# Design review: a nanobody against a Pseudomonas LysR substrate-binding domain-containing protein

The starting design is a 116-residue nanobody that uses all three CDR loops and part of its framework to sit on a LysR substrate-binding domain-containing protein from Pseudomonas. Nothing here is measured: the structures and every effect on binding are computed predictions.

Target sequence: MLHSSEQNPSLDALRKDIADIVILPATVVGEHYLEHHQWSDHYVLVAARNEQAAQRSFVERVQNARYVAWRHPGIERLHQQLAAAQVRLVHRGELSCLETLLDLVAKRHCISILPSALLSAHAGDVQQIALPLPVTRQISIVARPTSLLSNAANAVIQALKKPPCLPVQRY

Starting design: EVQLVESGGGQVETGGSLRLSCQASGSYSSVKFMAWFRQRPGKEREFVATIEVATGAATYGSSVKGRFTISRDNAKSTVYLQMNSLKPEDTAVYYCYASSVRSISWGQGTQVTVSS

Structure prediction before any mutation:
């Protein structure tokens, strides 16, 4: 059942020929578009950097902090999965603006739970903490069928399917 | 990342017990949680139990609380699921799961069948 009355801005760009390729959470696509590839993105707990937090359990950390949710299409599924795993959060609100939410987290006003892929540009501002359960979302490359795309667009799609060639540092 | 191998599945009568094991290999020192999930026929994969590797703190799904116990042996890089008072509704493929900050890993699953 569709709940939102607002169209996805990324799918609108495809319909209006503003974009050839969009990357979005998996969703129902129209008959004129194709899901060329998808991969999984997992959620992590996000908190301010703290060099001396290593001794706190996950439960202590979430029970002692204000939780602000990122308002996004997957939010209800995320919270249902957390509740099923007995993860109890002290809910204090929701924000749709990711940059504002991350700024509040970095300044120690709250914690949040976010897809890990959204955090690569913010690695120095916040720390990421593993969740006790595998909450994931699927990310899709959506475009017109290959035969209707330029050679350049097809080359970009092929490049996006390949993993990075350089080592990724973990911290 | 870690590779996970489950064992201990099989067939048992209602009211019986089984003990599942999950042995991790690879970068176990980076693992923060080990967990069990199950997929019942025709259903989505569901949470069963999780344990925080460093503290041993455990959390259970409501349908198994009081009947199942998760434990770990960090020296053996192994997590166990002791399943008591089994019911036909517990019939499922049971999957081991591990998470770290950067990655998650799943095992291949082990079948548990509880006959009535």
């Amino acid at each position: 059942m569709l709940h939102s009355s607002e169209q996805n801005p990324s799918l609108d760009a495809l319909r209006k020929d503003i974009a050839d390729i969009v990357i979005l959470p998996a969703t129902v696509v129209g008959e004129h578009y194709l899901e060329h590839h998808q991969w999984s993105d997992h959620y992590v707990l996000v908190a301010a950097r703290n060099e001396q937090a290593a001794q706190r359990s996950f439960v202590e950390r979430v029970q002692n902090a204000r939780y602000v949710a990122w308002r996004h299409p997957g939010i209800e599924r995320l919270h249902q999965q957390l509740a099923a795993a007995q993860v109890r959060l002290v809910h204090r609100g929701e924000l749709s603006c990711l940059e504002t939410l991350l700024d509040l987290v970095a300044k120690r006003h709250c914690i949040s739970i976010l897809p890990s892929a959204l955090l690569s540009a913010h690695a120095g501002d916040v720390q990421q903490i593993a969740l006790p359960l595998p909450v994931t979302r699927q990310i899709s490359i959506v475009a017109r069928p290959t035969s209707l795309l330029s050679n350049a667009a097809n080359a970009v799609i092929q490049a996006l399917k390949k993993p990075p060639c350089l080592p990724v540092q973990r911290y | 990342e870690v590779q996970l191998v489950e064992s201990g599945g099989g067939q048992v009568e209602t009211g019986g017990s089984l003990r599942l094991s999950c042995q991790a290999s690879g970068s176990y020192s980076s693992v923060k949680f080990m967990a069990w999930f199950r997929q019942r026929p025709g259903k989505e994969r569901e949470f069963v139990a999780t344990i925080e590797v460093a503290t041993g703190a455990a959390t259970y799904g409501s349908s198994v609380k009081g009947r199942f116990t998760i434990s770990r042996d960090n020296a053996k890089s192994t997590v166990y699921l002791q399943m008591n008072s089994l019911k036909p509704e517990d019939t499922a493929v049971y999957y081991c799961y591990a998470s770290s900050v950067r990655s998650i890993s799943w095992g291949q699953g082990t079948q548990v069948t509880v006959s009535s």

Numbering runs sequentially along each chain and follows no antibody scheme. Residues belong to the binder unless marked as the target's.

Much of the interface follows target residues 128 to 134, a strand that runs into a loop. In CDR1, Lys32 rests on target Ala130, and Phe33 lies against target Phe58, Ala130, Leu131 and Pro132. Phe37, Tyr97 and Trp106 gather around target Pro134. Thr50, Glu52, Ser99 and Val101 form hydrogen bonds, while Phe47 and Thr59 reach target Ala85 and Gln86, respectively.

Each trial mutates the incumbent, the best design so far, and is compared with it.

## Trial 1: glycine in place of Lys32, aspartate in place of Glu52

In the modelled complex, this variant binds about as favorably as the incumbent, which stays. Gly32 gives up the CDR1 contact with target Ala130. In CDR2, Glu52 lies against target Ser57 and hydrogen bonds to the backbone of target Phe58, whereas the shorter aspartate only grazes them. Val101 picks up target Ile129. Either the lost contacts matter little or the changes offset one another.

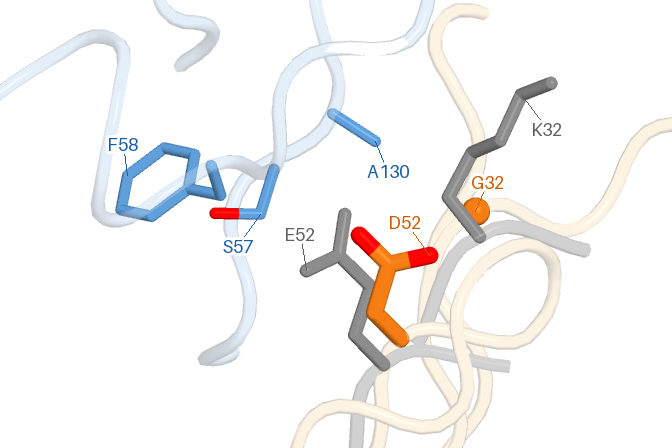
Asp52 and Gly32 with target Ser57, Phe58 and Ala130; close-ups show old side chains in gray, new ones in orange and target residues in blue. Only one of the repeated predictions is pictured each time, with dashes for its possible hydrogen bonds; the description keeps to bonds found in a majority of the models.

## Trial 2: histidine in place of Phe33

The His33 variant's predicted binding underperforms the incumbent. Phenylalanine bridges target Phe58 and the stretch from Ala130 to Pro132, but with histidine the model cannot place the binder reliably. A smaller, more polar ring probably suits this nonpolar patch less well.

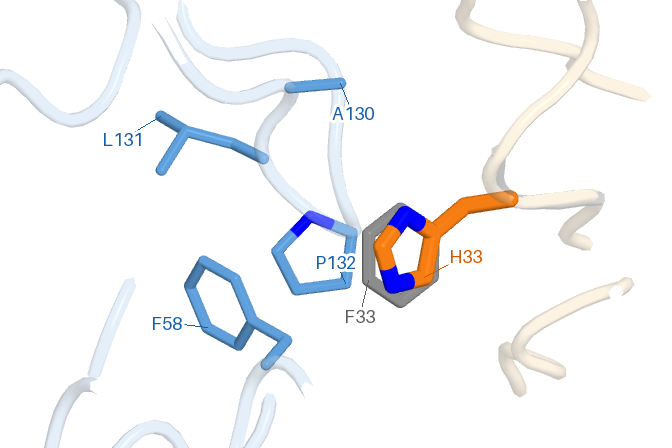
His33, overlaid on the earlier pose, with target Phe58, Ala130, Leu131 and Pro132.

## Trial 3: tyrosine in place of Ser99

This variant likely binds more loosely than the incumbent, by prediction. Ser99 in CDR3 hydrogen bonds to the backbone of target Leu131, and the tyrosine version has no dependable pose. Tyrosine keeps a hydroxyl but carries it at the end of a large ring, presumably too far out to make the same bond.

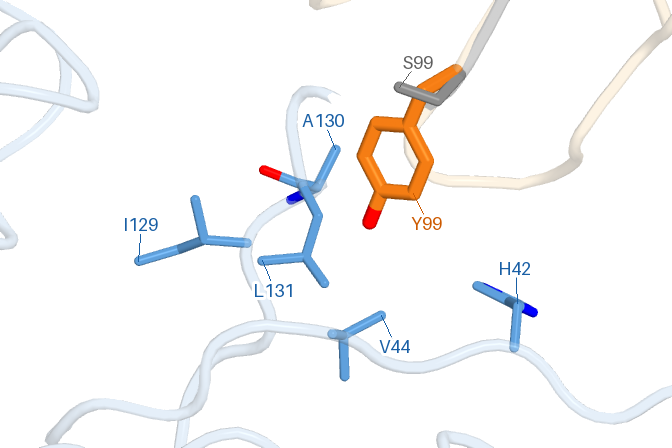
Tyr99, overlaid on the earlier pose, with target His42, Val44 and Ile129 to Leu131.

## Trial 4: leucine in place of Glu52

With Leu52, the modelled binder appears to hold the target less tightly. Its placement becomes uncertain. Leucine has neither a charge nor a polar group to offer the backbone of target Phe58, so a purely nonpolar side chain seems ill suited here.

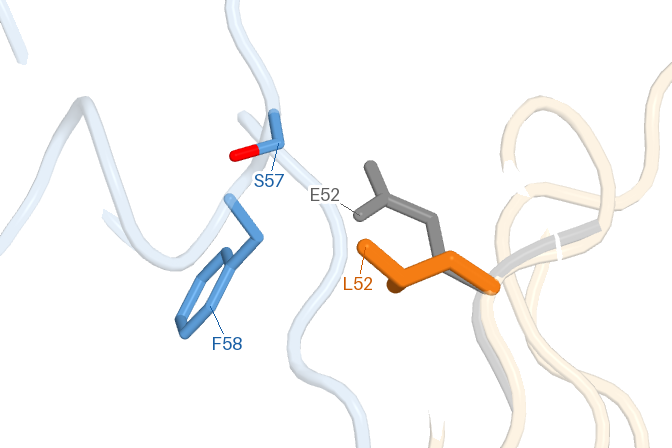
Leu52, overlaid on the earlier pose, with target Ser57 and Phe58.

## Trial 5: lysine in place of Ser99, phenylalanine in place of Ser103

Predicted binding moves downward with this pair of CDR3 mutations. Lysine removes the small hydroxyl that meets target Leu131, and phenylalanine adds bulk where Ser103 only brushes target His42 and Arg170. No trustworthy pose emerges, and either mutation could be responsible.

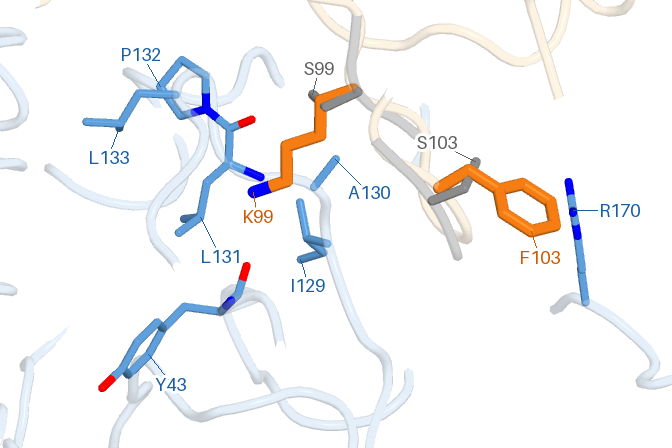
Lys99 and Phe103, overlaid on the earlier pose, with target Tyr43, Ile129 to Leu133 and Arg170.

## Trial 6: asparagine in place of Glu52

The Asn52 variant is predicted to bind less favorably than the incumbent. Glutamate's contacts with target Ser57 and Phe58 give way to an uncertain pose. Asparagine can hydrogen bond and is about the size of the aspartate tolerated in trial 1, so negative charge may be what counts. That inference is tentative, since aspartate came with a second mutation and the contacts show no charged partner.

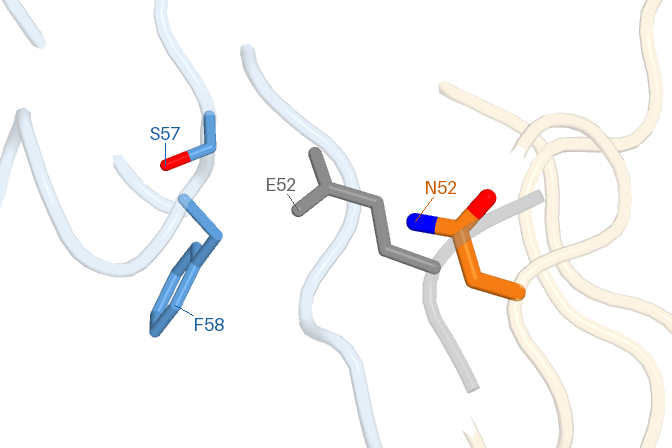
Asn52 with target Ser57 and Phe58.

## Trial 7: histidine in place of Phe33, aspartate in place of Thr55, threonine in place of Val101

This variant's computed binding falls short of the incumbent's. The model settles on no clear arrangement. Thr55 in CDR2 has only a glancing contact with target Ser57 to lose, while Val101 in CDR3 rests on target Gln128 and bonds to target His42 through its own backbone. His33 is unfavorable alone, so little can be inferred about the other two mutations.

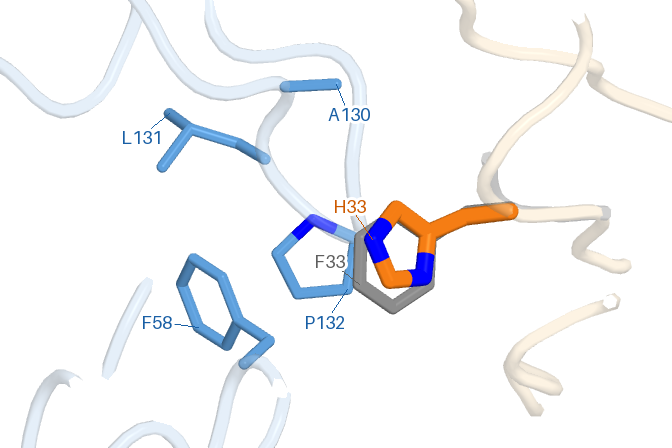
His33, overlaid on the earlier pose, with target Phe58 and Ala130 to Pro132.

## Trial 8: valine in place of Ala57

The Val57 variant is predicted to bind more tightly, and it becomes the incumbent. Alanine at this CDR2 position makes no lasting contact, whereas valine reaches target Ser57. Elsewhere, Glu52 now also lies against target Phe58, and Ile104 against target Pro134. The two extra methyl groups plausibly fill a gap at the edge of the interface and help the binder seat more closely.

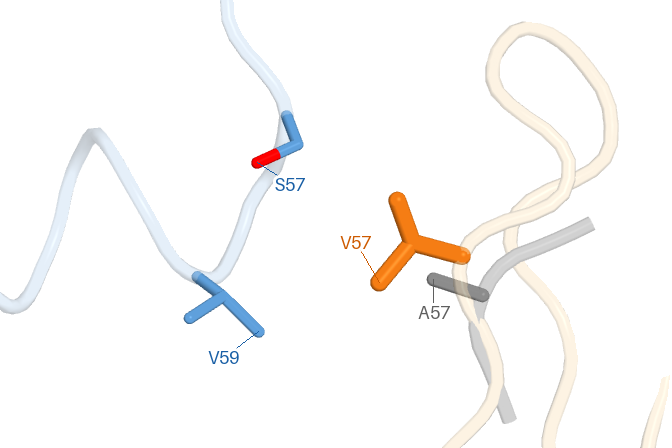
Val57 with target Ser57 and Val59.

## Trial 9: tyrosine in place of Phe33, threonine in place of Ser100, proline in place of Ile104

With these mutations, the modelled binder appears to bind far less tightly. Tyr33 keeps target Phe58, Leu131 and Pro132 but loses Ala130. In CDR3, Thr100 is as marginal a contact as serine, and Pro104 meets target His42 where isoleucine meets Pro134. CDR2 also loosens: Glu52 loses its hydrogen bond and packing with target Phe58, and Thr55 leaves target Ser57. The added hydroxyl at 33 or proline's constraint on the loop could be the cause, but neither is isolated.

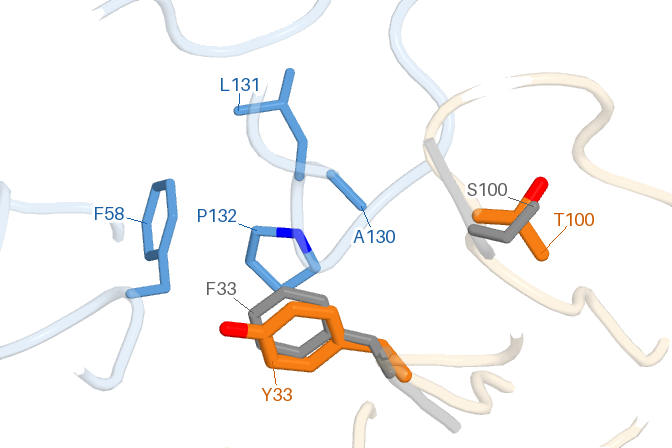
Tyr33 and Thr100 with target Phe58 and Ala130 to Pro132.

## Trial 10: glutamine in place of Lys32, phenylalanine in place of Tyr97

Predicted binding moves upward, and both mutations join Val57 in the incumbent. Gln32 keeps lysine's contact with target Ala130 and adds a hydrogen bond to its backbone, a natural role for an amide. Phe97 in CDR3 still covers target Leu133 and Pro134, but lacks the bond that tyrosine makes to the Leu133 backbone in the previous incumbent. Thr50 also loses its bond to the backbone of target Pro132. Those bonds appear dispensable here, though the gain cannot be assigned to either mutation.

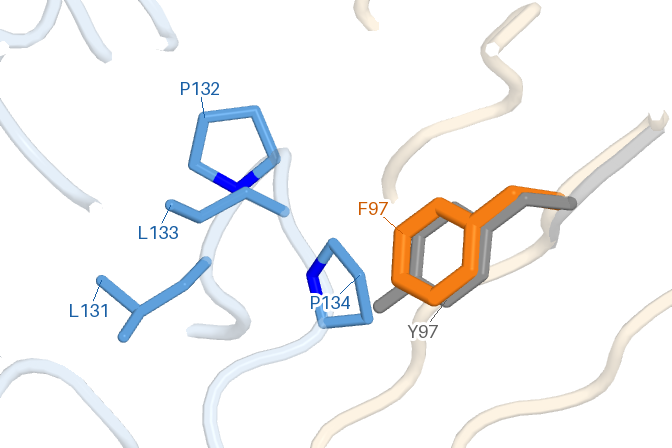
Phe97 with target Leu131 to Pro134.

## Trial 11: asparagine in place of Phe33, glutamine in place of Thr59, isoleucine in place of Ser99

In the modelled complex, this variant binds far less favorably than the incumbent. The pose shifts, and Asn33 retains only target Pro132. In CDR2, Gln59 trades threonine's contact with target Gln86 for faint ones nearby. Ile99 cannot make serine's hydrogen bond and lies against target Leu133 and Pro134 instead. Phe47, Thr50 and Val101 gain contacts while Glu52, Thr55 and Phe97 lose some. The new contacts apparently do not compensate for those surrendered.

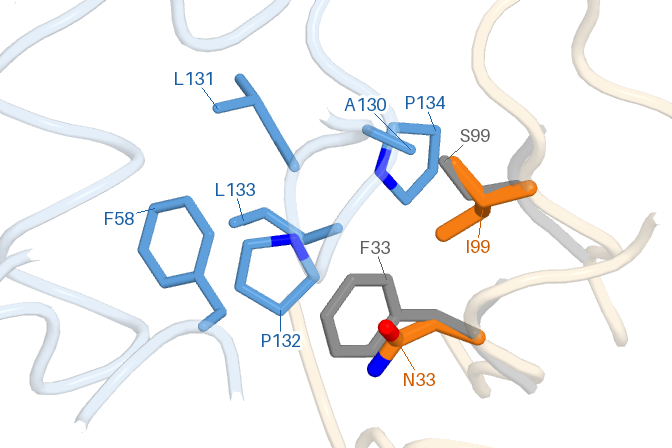
Asn33 and Ile99 with target Phe58 and Ala130 to Pro134.

## Trial 12: histidine in place of Phe33

On this background, the His33 variant's predicted binding underperforms the incumbent by a wide margin. As in trial 2, the model cannot place it with confidence. Val57, Gln32 and Phe97 evidently do not relieve the dependence on phenylalanine's fit between target Phe58 and the Ala130 to Pro132 stretch.

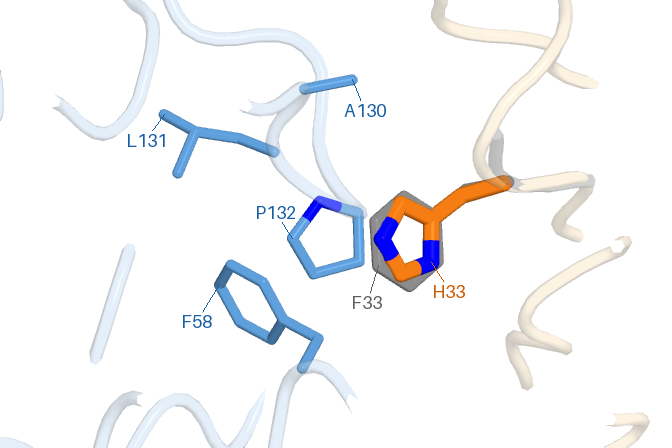
His33, overlaid on the earlier pose, with target Phe58, Ala130, Leu131 and Pro132.

## Trial 13: methionine in place of Phe97

The Met97 variant is likely a looser binder than the incumbent, according to the model. Methionine keeps target Pro134 but loses Leu133, and the return of the bond from Thr50 to target Pro132 does not make up the difference. A broad, rigid ring seems to cover both target residues better than a slender, flexible chain.

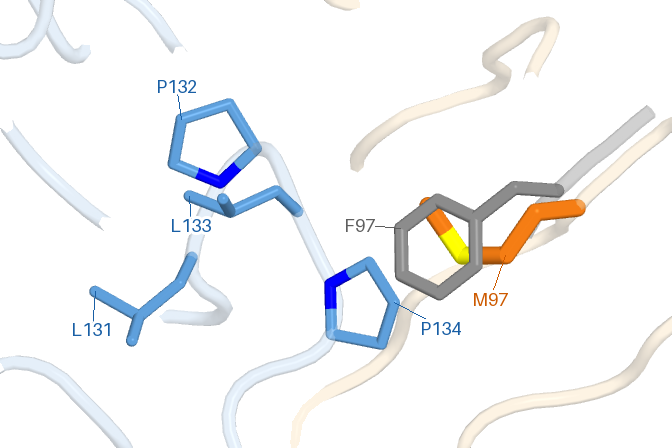
Met97 with target Leu131 to Pro134.

## Trial 14: lysine in place of Gln32, asparagine in place of Phe33

With this CDR1 pair, the modelled binder appears to bind much less tightly. No reliable pose remains. The mutations remove both the amide that bonds to target Ala130 and the ring that reaches target Phe58. Earlier designs sit well with Lys32, so the small, polar Asn33 is the likelier cause, although the reversion may contribute.

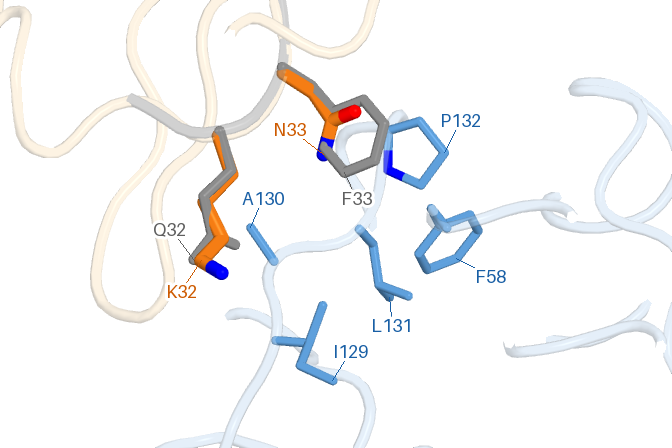
Asn33 and Lys32, overlaid on the earlier pose, with target Phe58 and Ile129 to Pro132.

## Trial 15: tyrosine in place of Thr50, serine in place of Arg102, threonine in place of Ile104

Predicted binding rises, and all three mutations pass into the incumbent. Tyr50 in CDR2 rests on target Pro132, as threonine does. In CDR3, Ser102 skims target His42 just as arginine does, and Thr104 lets go of target Pro134. These contacts do not explain the gain. Aromatic rings often stack well on proline, which makes Tyr50 a plausible but unproven contributor.

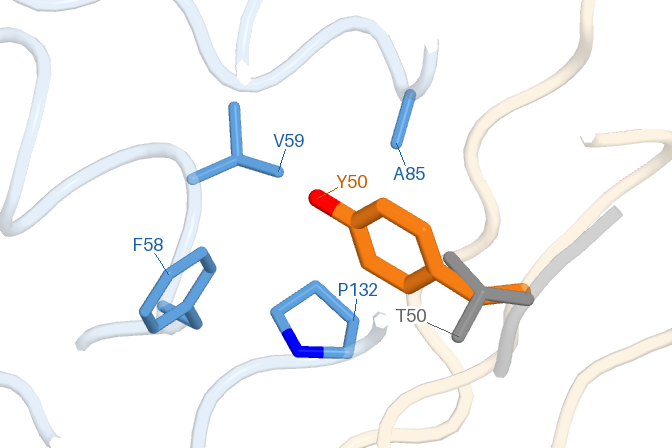
Tyr50 with target Phe58, Val59, Ala85 and Pro132.

## Trial 16: valine in place of Tyr50, isoleucine in place of Phe97

This variant is computed to bind far less favorably than the incumbent. Val50 still touches target Pro132, but Ile97, like methionine, holds target Pro134 without Leu133. Ser99 loses its bond to target Leu131, Glu52 its packing on target Phe58, and Phe47 its contact with target Gln86, while Thr104 gains target Pro134. Replacing two rings with smaller branched side chains probably leaves the target loop less well supported.

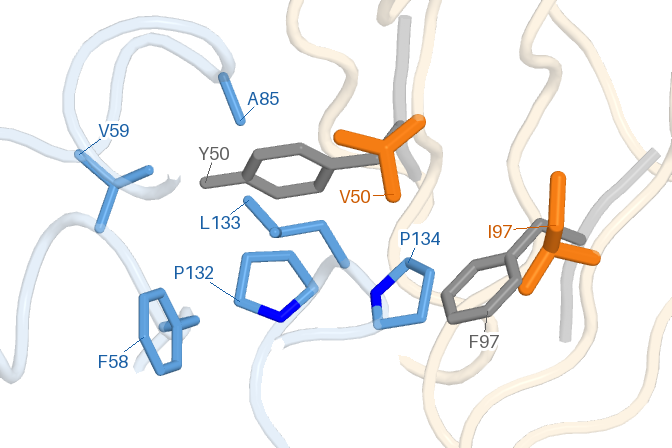
Val50 and Ile97 with target Phe58, Val59, Ala85 and Pro132 to Pro134.

## Trial 17: alanine in place of Ser102

The Ala102 variant's predicted binding roughly parallels that of the incumbent, which is retained. Both residues make only fleeting contact with target His42, so the serine hydroxyl seems to contribute little.

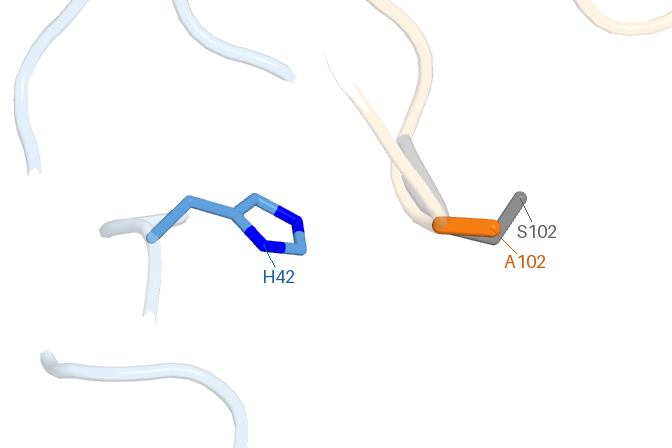
Ala102 with target His42.

## Trial 18: leucine in place of Phe33, methionine in place of Tyr50, histidine in place of Glu52

By prediction, this variant is likely far looser than the incumbent. Its position on the target is unresolved. It gives up both rings that meet target Pro132, along with the carboxylate that bonds to target Phe58. Leucine and methionine preserve nonpolar character, but their merits cannot be separated from the effect of His52.

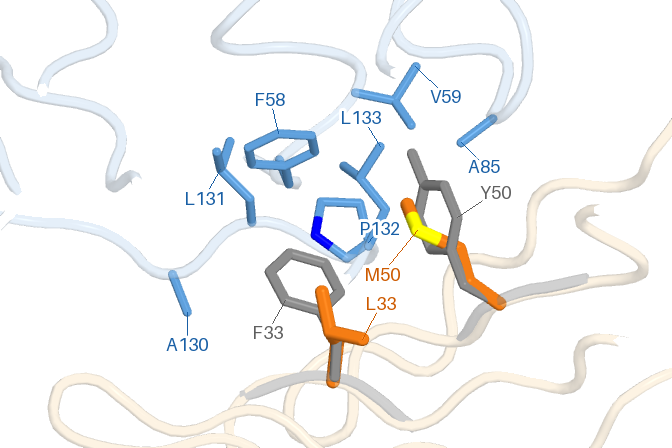
Leu33 and Met50, overlaid on the earlier pose, with target Phe58, Val59, Ala85 and Ala130 to Leu133.

## The final design

The best design overall comes from trial 15 and carries Gln32, Tyr50, Val57, Phe97, Ser102 and Thr104. It is predicted to bind far better than the starting design, with a confidently modelled interface.

Final sequence: EVQLVESGGGQVETGGSLRLSCQASGSYSSVQFMAWFRQRPGKEREFVAYIEVATGVATYGSSVKGRFTISRDNAKSTVYLQMNSLKPEDTAVYYCFASSVSSTSWGQGTQVTVSS

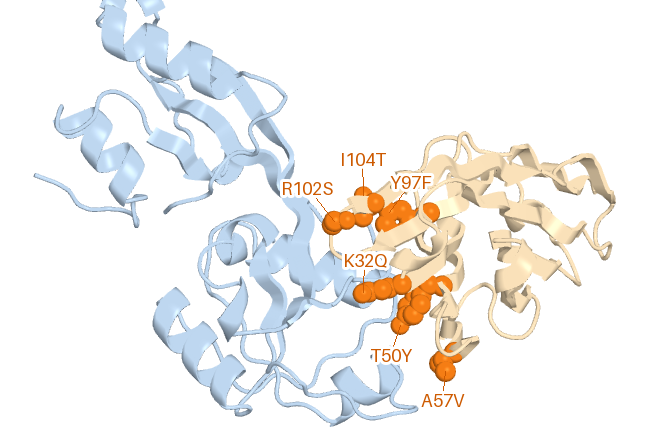
The final complex, with the target in pale blue, the binder in pale orange and side chains that differ from the start as orange spheres.

## What this target wants from a binder

The predictions favor aromatic cover along the target loop from Ala130 to Pro134. Phe33 is the clearest requirement: every variant that replaces it fares worse, although only histidine is tested alone. Position 97 favors a ring spanning target Leu133 and Pro134, and does not appear to need a hydroxyl. Tyr50 on target Pro132 belongs to a favorable combination. Framework residues Phe37, Phe47 and Trp106 complete the surface but are never varied.

Polar groups are favored where they meet the target's backbone: a small serine at 99 for target Leu131, glutamine at 32 for target Ala130, and glutamate at 52 for target Phe58, with aspartate a possible substitute. Valine at 57 adds useful packing against target Ser57, while position 102 accepts serine or alanine.

The predictions argue against polar replacements at 33, larger side chains at 99, neutral ones at 52 and aliphatic ones at 97.